The target is a phosphotyrosine protein phosphatase I domain-containing protein from Streptomyces.

Target sequence: MTAFEVLFVCTGNRHRSPVAERLLAAALPEPDFHVRSAGTEARPAPLDAVTRAIIAELGAEAGDFTARRLRAGHVERADLVLGLERCHRDAAVRLPWCPRRCRR

Starting minibinder sequence: QRAFDADPADVLRAAFSRYLGASLSSRERRLVEKFISNAPFPSEDPEERSRRVARAFGEEDSLRLFVRLVLTMPRLSERGLDD

Backbone model:
């Protein structure tokens, strides 16, 4: 059975969605779950020190992380998409993605 | 009985009601509802997605962590950490 994938979406994929990703990933372990994130205006970048410190304070592990721009493929792989704001949800819905069943 | 409506958001609401409803403040409930309403589930086999959501969040510990996550997000925004 394929893993259940959660995708968090915010603007920059620098603060809110990485914290959400790492916190939820601590409770939903692989191989049954994948927790990911992306940003509607993200550019590739590692987590800054402030975000790493917050993740550590919350008892989770930052690990390797690279911010990434939200793309249709990310939405297609996800089983649950969670926007931090309504505009993030709207951006995910507007991407030209195909539901998994439709892809063959 | 009604846990498997076609909408996975209703599965999440039912889980919160069942396990945490009385223990959440009005503010906490509003924040949780905001996150649930931001979870689009287009019509791709909603029954299967509902079953998978129920499996992922069918335990109180997972739901309590989700509440902690929901409560953390406004704190980040108040600090200007909202990218």
């Amino acid at each position: 059975m394929t893993a259940f994938e959660v995708l968090f979406v915010c603007t920059g994929n620098r603060h809110r969605s990485p914290v959400a990703e790492r916190l939820l990933a601590a409770a939903l372990p692989e191989p049954d779950f994948h927790v990911r994130s992306a940003g509607t205006e993200a550019r590739p970048a590692p987590l800054d020190a402030v975000t790493r410190a917050i993740i550590a304070e919350l008892g989770a592990e930052a690990g390797d992380f690279t911010a990434r721009r939200l793309r249709a493929g990310h939405v297609e792989r996800a089983d649950l998409v969670l926007g931090l704001e309504r505009c993030h949800r709207d951006a995910a819905v507007r991407l030209p993605w195909c539901p998994r069943r439709c892809r063959r | 009985q009604r846990a498997f409506d076609a909408d996975p958001a209703d599965v999440l609401r039912a889980a919160f009601s069942r396990y945490l409803g009385a223990s959440l403040s009005s503010r906490e409930r509003r924040l949780v509802e905001k996150f649930i309403s931001n979870a689009p589930f287009p019509s791709e086999d909603p029954e299967e997605r509902s079953r998978r959501v129920a499996r992922a969040f069918g335990e109180e510990d997972s739901l309590r962590l989700f509440v902690r996550l929901v409560l953390t997000m406004p704190r980040l925004s108040e600090r200007g950490l909202d990218d």

Every structure and binding effect described here was predicted by computation, not measured.

## Design 1: positions 35 and 43

Model output for Phe35Tyr + Ser43Gly pointed to impaired binding. In the starting template, binder Phe35 on helix 2 lay against target Leu84, while loop residue Ser43 had no stable partner. Tyrosine adds a hydroxyl and glycine loosens the backbone, but the variant could not be placed reliably on the target, so the cause stayed unclear. The template was kept.

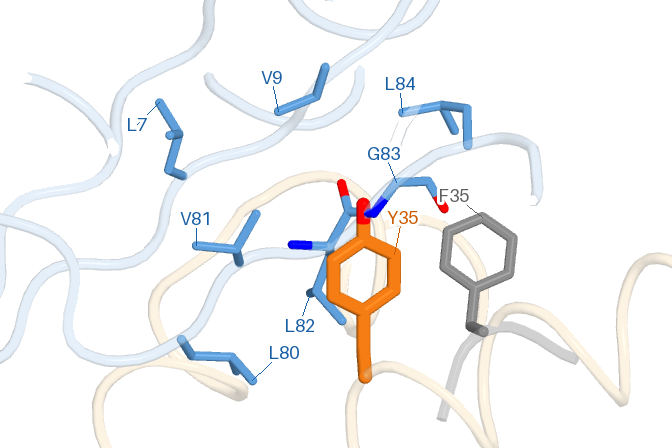
Phe35Tyr overlaid on the earlier design's pose near target Leu82, Gly83 and Leu84, with the old side chain gray, the new one orange and target residues blue. The close-ups each come from a single predicted structure, whose polar contacts are dashed; only those that persist from model to model count as bonds in the text.

## Design 2: positions 62 and 82

According to the prediction, Ser62Asp + Asp82Pro made the binder worse at holding the target. Binder Ser62 on helix 4 had grazed target Leu28, and the backbone of Asp82 in the tail had hydrogen-bonded to target Arg16. No dependable pose emerged. A charge beside leucine or a proline constraining the tail could each have been responsible.

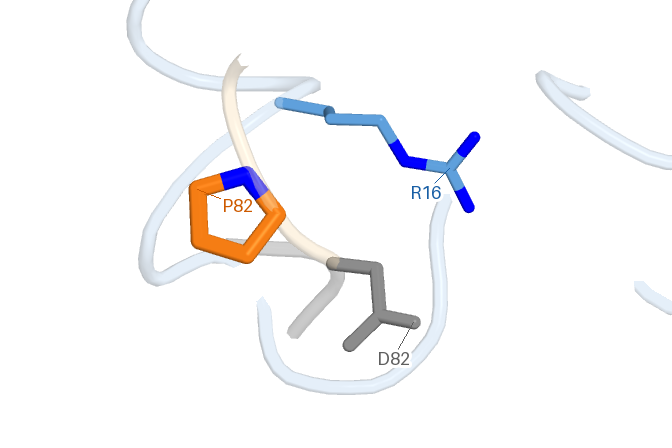
Asp82Pro beside target Arg16.

## Design 3: positions 37 and 68

Introducing Ser37Glu + Arg68Pro gave a predicted decline in binding. Binder Ser37 had only brushed target Arg89, whereas Arg68 had hydrogen-bonded to the backbone of target Leu58. Proline cannot offer that side-chain bond and would probably distort helix 4, though with the variant's placement uncertain, this remained an inference.

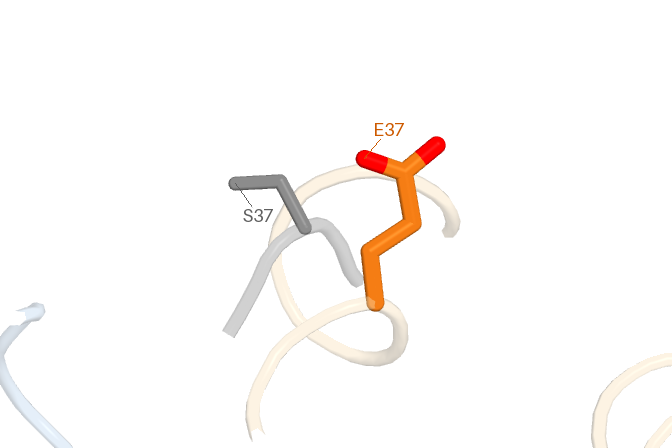
Ser37Glu, with no target residue close enough to be drawn.

## Design 4: positions 57 and 69

Our model estimated that Phe57Ala + Leu69Ala diminished binding. Binder Phe57, in a loop, had covered target Leu28 and Leu80, and Leu69 on helix 4 had nestled among target Phe8, Ala20 and Leu24. The variant found no convincing pose. Alanine presumably left too little side chain to fill one or both hydrophobic sites.

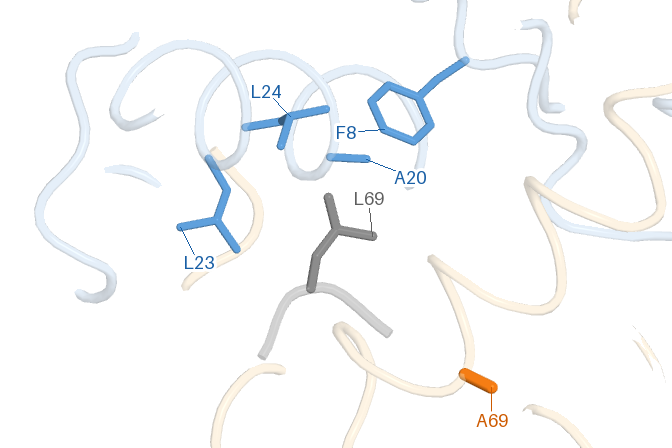
Leu69Ala overlaid on the earlier design's pose, with target Phe8, Ala20, Leu23 and Leu24.

## Design 5: positions 53 and 79

The Val53Ile + Arg79Trp variant's engagement with the target likely faded. Binder Val53 on helix 3 had rested on target Phe4, and Arg79 on helix 4 against target Ile54. Both substitutions added bulk, so crowding was possible, but there was no trustworthy pose to check. The starting design remained the template.

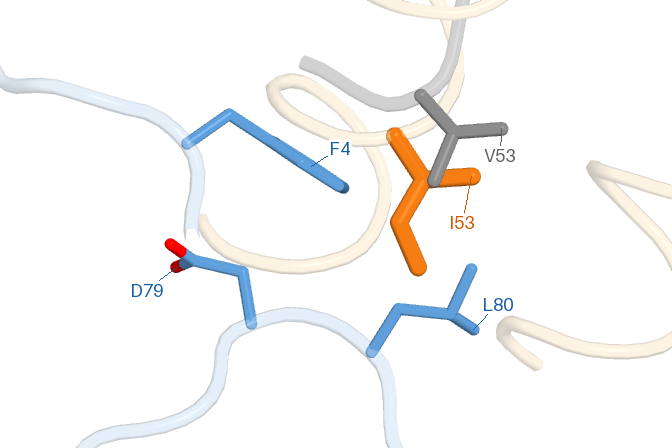
Val53Ile near target Phe4, Asp79 and Leu80.

## Design 6: positions 40 and 43

Once Pro40Val + Ser43Gly was introduced, the predicted interaction strengthened greatly. Binder Pro40, in the loop after helix 2, had touched target Val81, Arg89 and Val93. Val40 stayed against Arg89 and Val93 and formed a backbone-to-backbone hydrogen bond with Val81, which lies in a target strand. Unlike proline, valine has a backbone NH to donate, and its branched side chain favors an extended conformation, so strand-like pairing plausibly helped.

Binder Gly43 only skimmed target Pro99, but neighboring Pro42 gained contact with target Ala78 and Val81, so a more flexible loop may also have contributed. Both substitutions went into the new template.

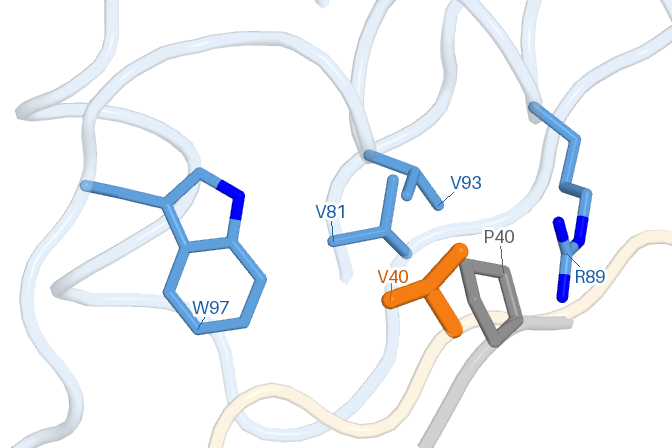
Pro40Val with target Val81, Arg89, Val93 and Trp97.

## Design 7: positions 41 and 79

The model returned impaired binding for Phe41Met + Arg79Lys. The ring of binder Phe41 had sat on target Leu80, whereas methionine made only glancing contact with Leu80 and Asp79. Binder Lys79 kept arginine's charge but lost its contact with target Ile54. Either loss could explain the decline, and neither substitution was retained.

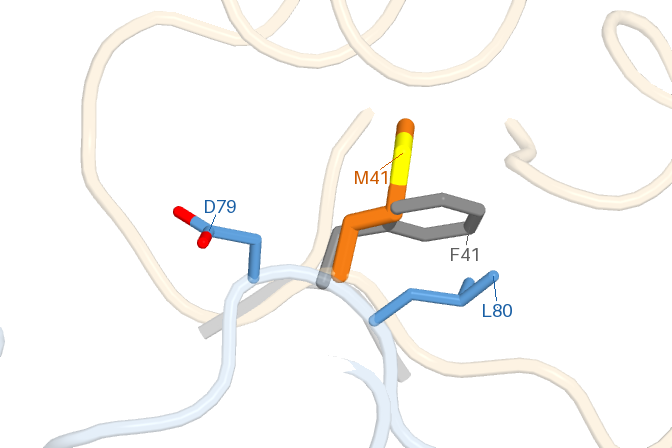
Phe41Met beside target Asp79 and Leu80.

## Design 8: positions 40 and 66

The prediction was that Val40Pro + Phe66Leu left the binder far worse at holding the target. Restoring binder Pro40 removed the backbone hydrogen bond to target Val81, and binder Phe41 slipped off target Leu80. On helix 4, Phe66 had reached target Leu82, while the smaller leucine merely grazed target Leu24. The result fitted an important role for the backbone bond, although the lost ring could have shared the blame.

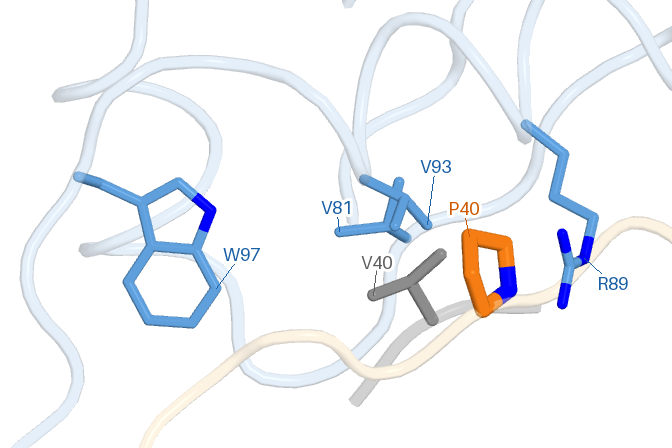
Val40Pro with target Val81, Arg89, Val93 and Trp97.

## Design 9: positions 52 and 56

With Arg52Trp + Ala56Val came a computed decline in binding. Binder Arg52 on helix 3 had hydrogen-bonded to target Thr2 and Ala3, leaned on Phe4 and formed a salt bridge with Asp79. Tryptophan kept only the Phe4 contact. Binder Val56 held on to target Phe33 but traded Phe4 for Leu28, and binder Val53 and Phe57 also left Phe4. These losses apparently outweighed any relief from removing a positive charge near target Arg100.

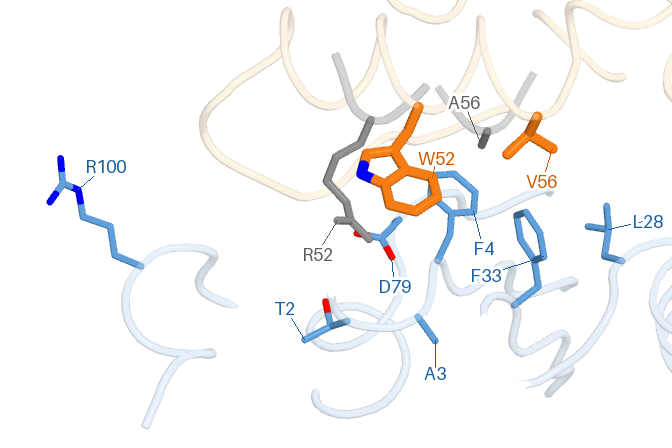
Arg52Trp + Ala56Val with target Thr2, Ala3, Phe4, Leu28, Phe33, Asp79 and Arg100.

## Design 10: positions 41 and 65

Our model estimated that Phe41Leu + Leu65Met reduced binding. Binder Leu41 still met target Leu80, while position 65 on helix 4 shifted from target Ala27 and Leu28 to Leu23 and Ala27. Other contacts came and went, with no clear explanation among them. Both designs lacking the ring at 41 had now fared worse, though each carried another substitution.

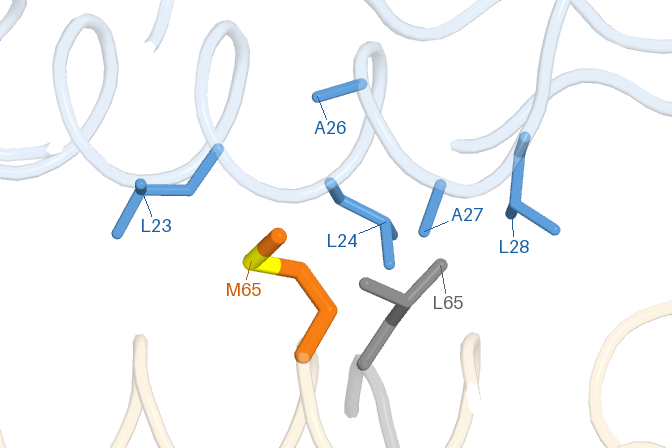
Leu65Met near target Leu23, Leu24, Ala27 and Leu28.

## Design 11: positions 62 and 83

For Ser62Ile + Asp83Glu, engagement with the target likely intensified. Where binder Ser62 had scarcely reached target Leu28, isoleucine settled against Leu28, Pro29 and Phe33, a nonpolar patch well suited to it. At the binder's C-terminus, Glu83 preserved the salt bridge with target Arg14 and the backbone bonds with His15 and Arg16, though not the backbone bond with Arg14. The new hydrophobic contact seemed the likelier source of the gain, but it was not tested alone. This design became the template.

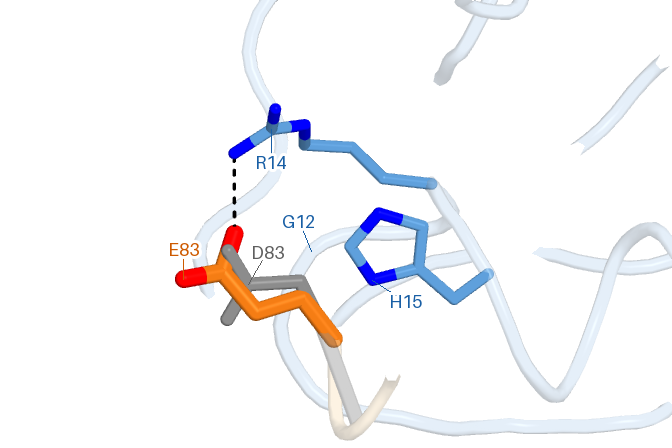
Asp83Glu beside target Gly12, Arg14 and His15.

## Design 12: positions 76 and 82

After Leu76Phe + Asp82Pro was introduced, the modelled interaction weakened. Binder Phe76 on helix 4 touched target Arg16, Val19 and Ile54, just as leucine had. Pro82 met target His15 but lost the backbone hydrogen bond to Arg16, and nearby binder Arg79 and Leu81 drew away from target Ile54 and Val50, respectively. As in design 2, proline may have bent the tail unfavorably, though the larger ring could also have displaced it.

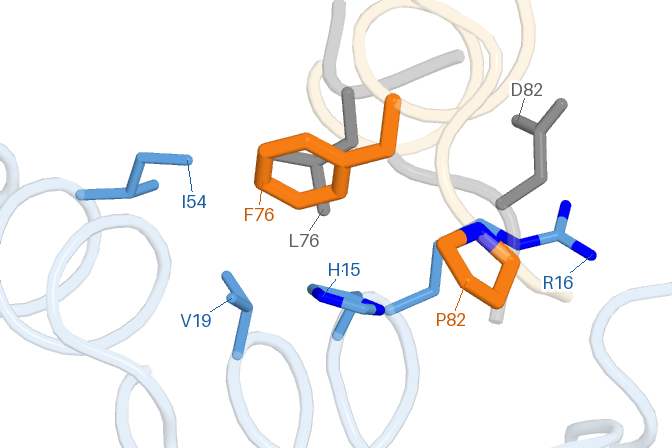
Leu76Phe + Asp82Pro with target His15, Arg16, Val19 and Ile54.

## Design 13: positions 44 and 73

Model output for Glu44Asp + Met73Val showed essentially unaltered binding. Binder loop residue 44 moved from target Arg101 to Pro99. On helix 4, Val73 kept methionine's contacts with target Arg16, Ala20 and Leu84 but not Val19, suggesting that a shorter hydrophobic side chain covered enough of the site. The template stayed as it was.

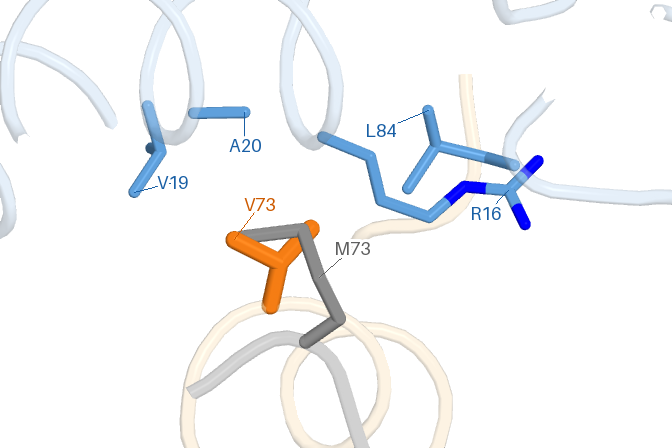
Met73Val among target Arg16, Val19, Ala20 and Leu84.

## Design 14: positions 44 and 82

According to the prediction, Glu44Asp + Asp82Asn made the binder no better or worse at holding the target. Binder Asp44 added a salt bridge to the existing contact with target Arg101, without evident benefit. Asn82 retained the backbone hydrogen bond to target Arg16, suggesting that backbone shape mattered more than charge there. Neither substitution was adopted.

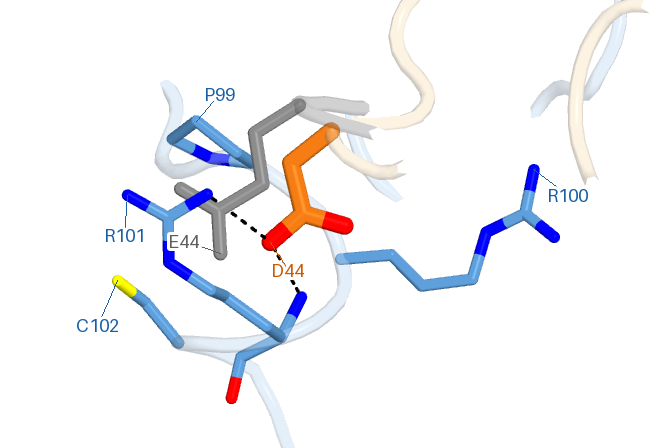
Glu44Asp near target Pro99, Arg100 and Arg101.

## Design 15: positions 24 and 35

Introducing Leu24Gly + Phe35Tyr produced no appreciable shift in predicted binding. Binder position 24, in a loop, had no lasting target contact before or after. Binder Tyr35 lay against target Leu84 as phenylalanine had, so this template seemed to accommodate the hydroxyl. That left the result of design 1 unexplained, since both of its substitutions had now been tolerated in other settings.

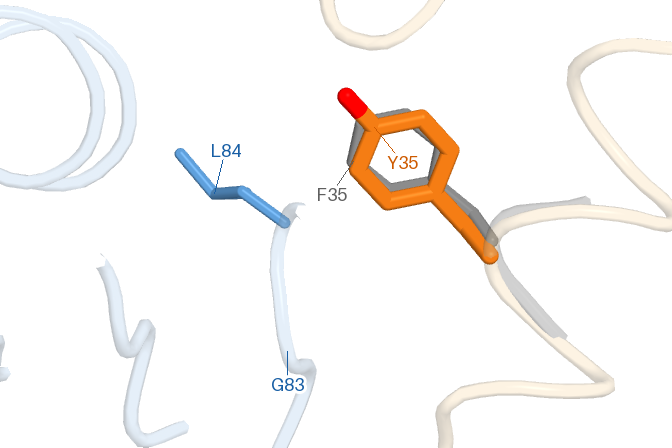
Phe35Tyr beside target Gly83 and Leu84.

## Design 16: positions 56 and 83

By our model's estimate, Ala56Pro + Glu83Met lowered binding. Binder Pro56 kept alanine's contacts with target Phe4 and Phe33, but proline may have strained helix 3. Binder Met83 preserved the backbone bonds with target His15 and Arg16 and reached Gly12, yet being uncharged, it gave up the salt bridge with Arg14. Either strain or the lost charge pair could account for the decline.

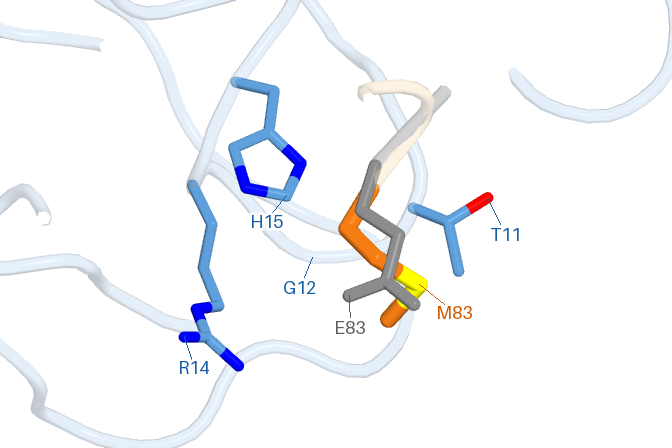
Glu83Met near target Thr11, Gly12, Arg14 and His15.

## Design 17: positions 35 and 44

The Phe35Tyr + Glu44Asp variant's engagement with the target likely remained steady. Binder Tyr35 again preserved the contact with target Leu84. Asp44, shorter than the glutamate that had rested on target Arg101, only brushed Pro99 and Arg101. The salt bridge of design 14 did not recur, suggesting it was a loose pairing.

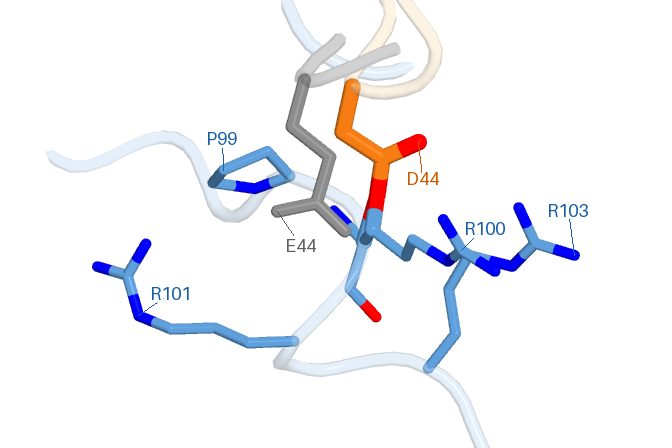
Glu44Asp with target Pro99, Arg100, Arg101 and Arg103.

## Design 18: positions 44 and 81

With Glu44Tyr + Leu81Ala in place, the computed interaction weakened. Binder Tyr44 lay on target Pro99 instead of Arg101. In the tail, binder Leu81 had spanned target His15 and Val50, but alanine hardly reached His15, and binder Met73 and Arg79 lost contacts too. Since position 44 had changed partners before at no apparent cost, trimming the leucine was the likelier cause, though tyrosine was not tested separately.

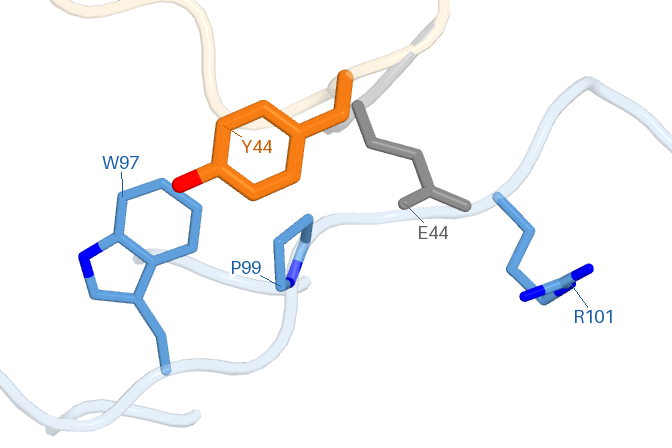
Glu44Tyr near target Trp97, Pro99 and Arg101.

## Design 19: positions 44 and 59

The model reported about the same binding for Glu44Asp + Glu59Ser. Binder Asp44 exchanged glutamate's contact with target Arg101 for a light touch on Arg100 and Arg101, and binder loop position 59 had no regular partner as either residue. Both seemed peripheral to the interface, and the template was kept.

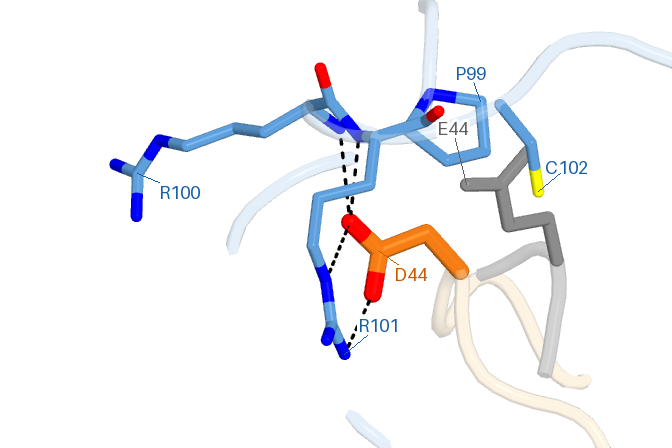
Glu44Asp beside target Pro99, Arg100, Arg101 and Cys102.

## What this target wants from a binder

The best design overall was design 11, carrying Pro40Val + Ser43Gly + Ser62Ile + Asp83Glu. It had a confidently modelled interface and was predicted to bind far better than the start.

Final sequence: QRAFDADPADVLRAAFSRYLGASLSSRERRLVEKFISNAVFPGEDPEERSRRVARAFGEEDILRLFVRLVLTMPRLSERGLDE

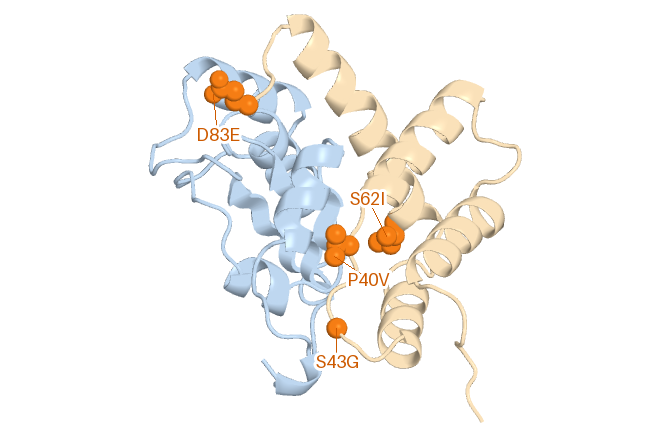
The whole final complex, with the target pale blue, the binder pale orange and side chains that differ from the start as orange spheres.

The predictions favored backbone pairing with the target's strand, through binder Asn38 to target Gly83 and binder Val40 to target Val81. That came with valine rather than proline at 40, an aromatic ring at 41 on target Leu80 and glycine at 43.

They also favored broad hydrophobic coverage. Binder Val53, Ala56 and Phe57 gathered around target Phe4, and Ile62 filled the patch at target Leu28, Pro29 and Phe33. Binder Leu65, Phe66, Leu69, Met73 and Leu76 lined the target helix spanning Arg16 to Ala27, while Leu81 covered target His15 and Val50. The favored polar anchors were binder Arg52, paired with target Asp79, and an acidic residue at 83, paired with target Arg14, alongside backbone bonds from the tail to target His15 and Arg16.

There was room for Tyr35, Asp44, Val73 and Asn82 in the binder, and for changes at the non-contacting positions 24 and 59. Because substitutions came in pairs, individual blame is uncertain, but the predictions argued against proline at 40, 56, 68 or 82, against shrinking the hydrophobic side chains at 41, 57, 66, 69 or 81, and against removing the charges at 52 and 83.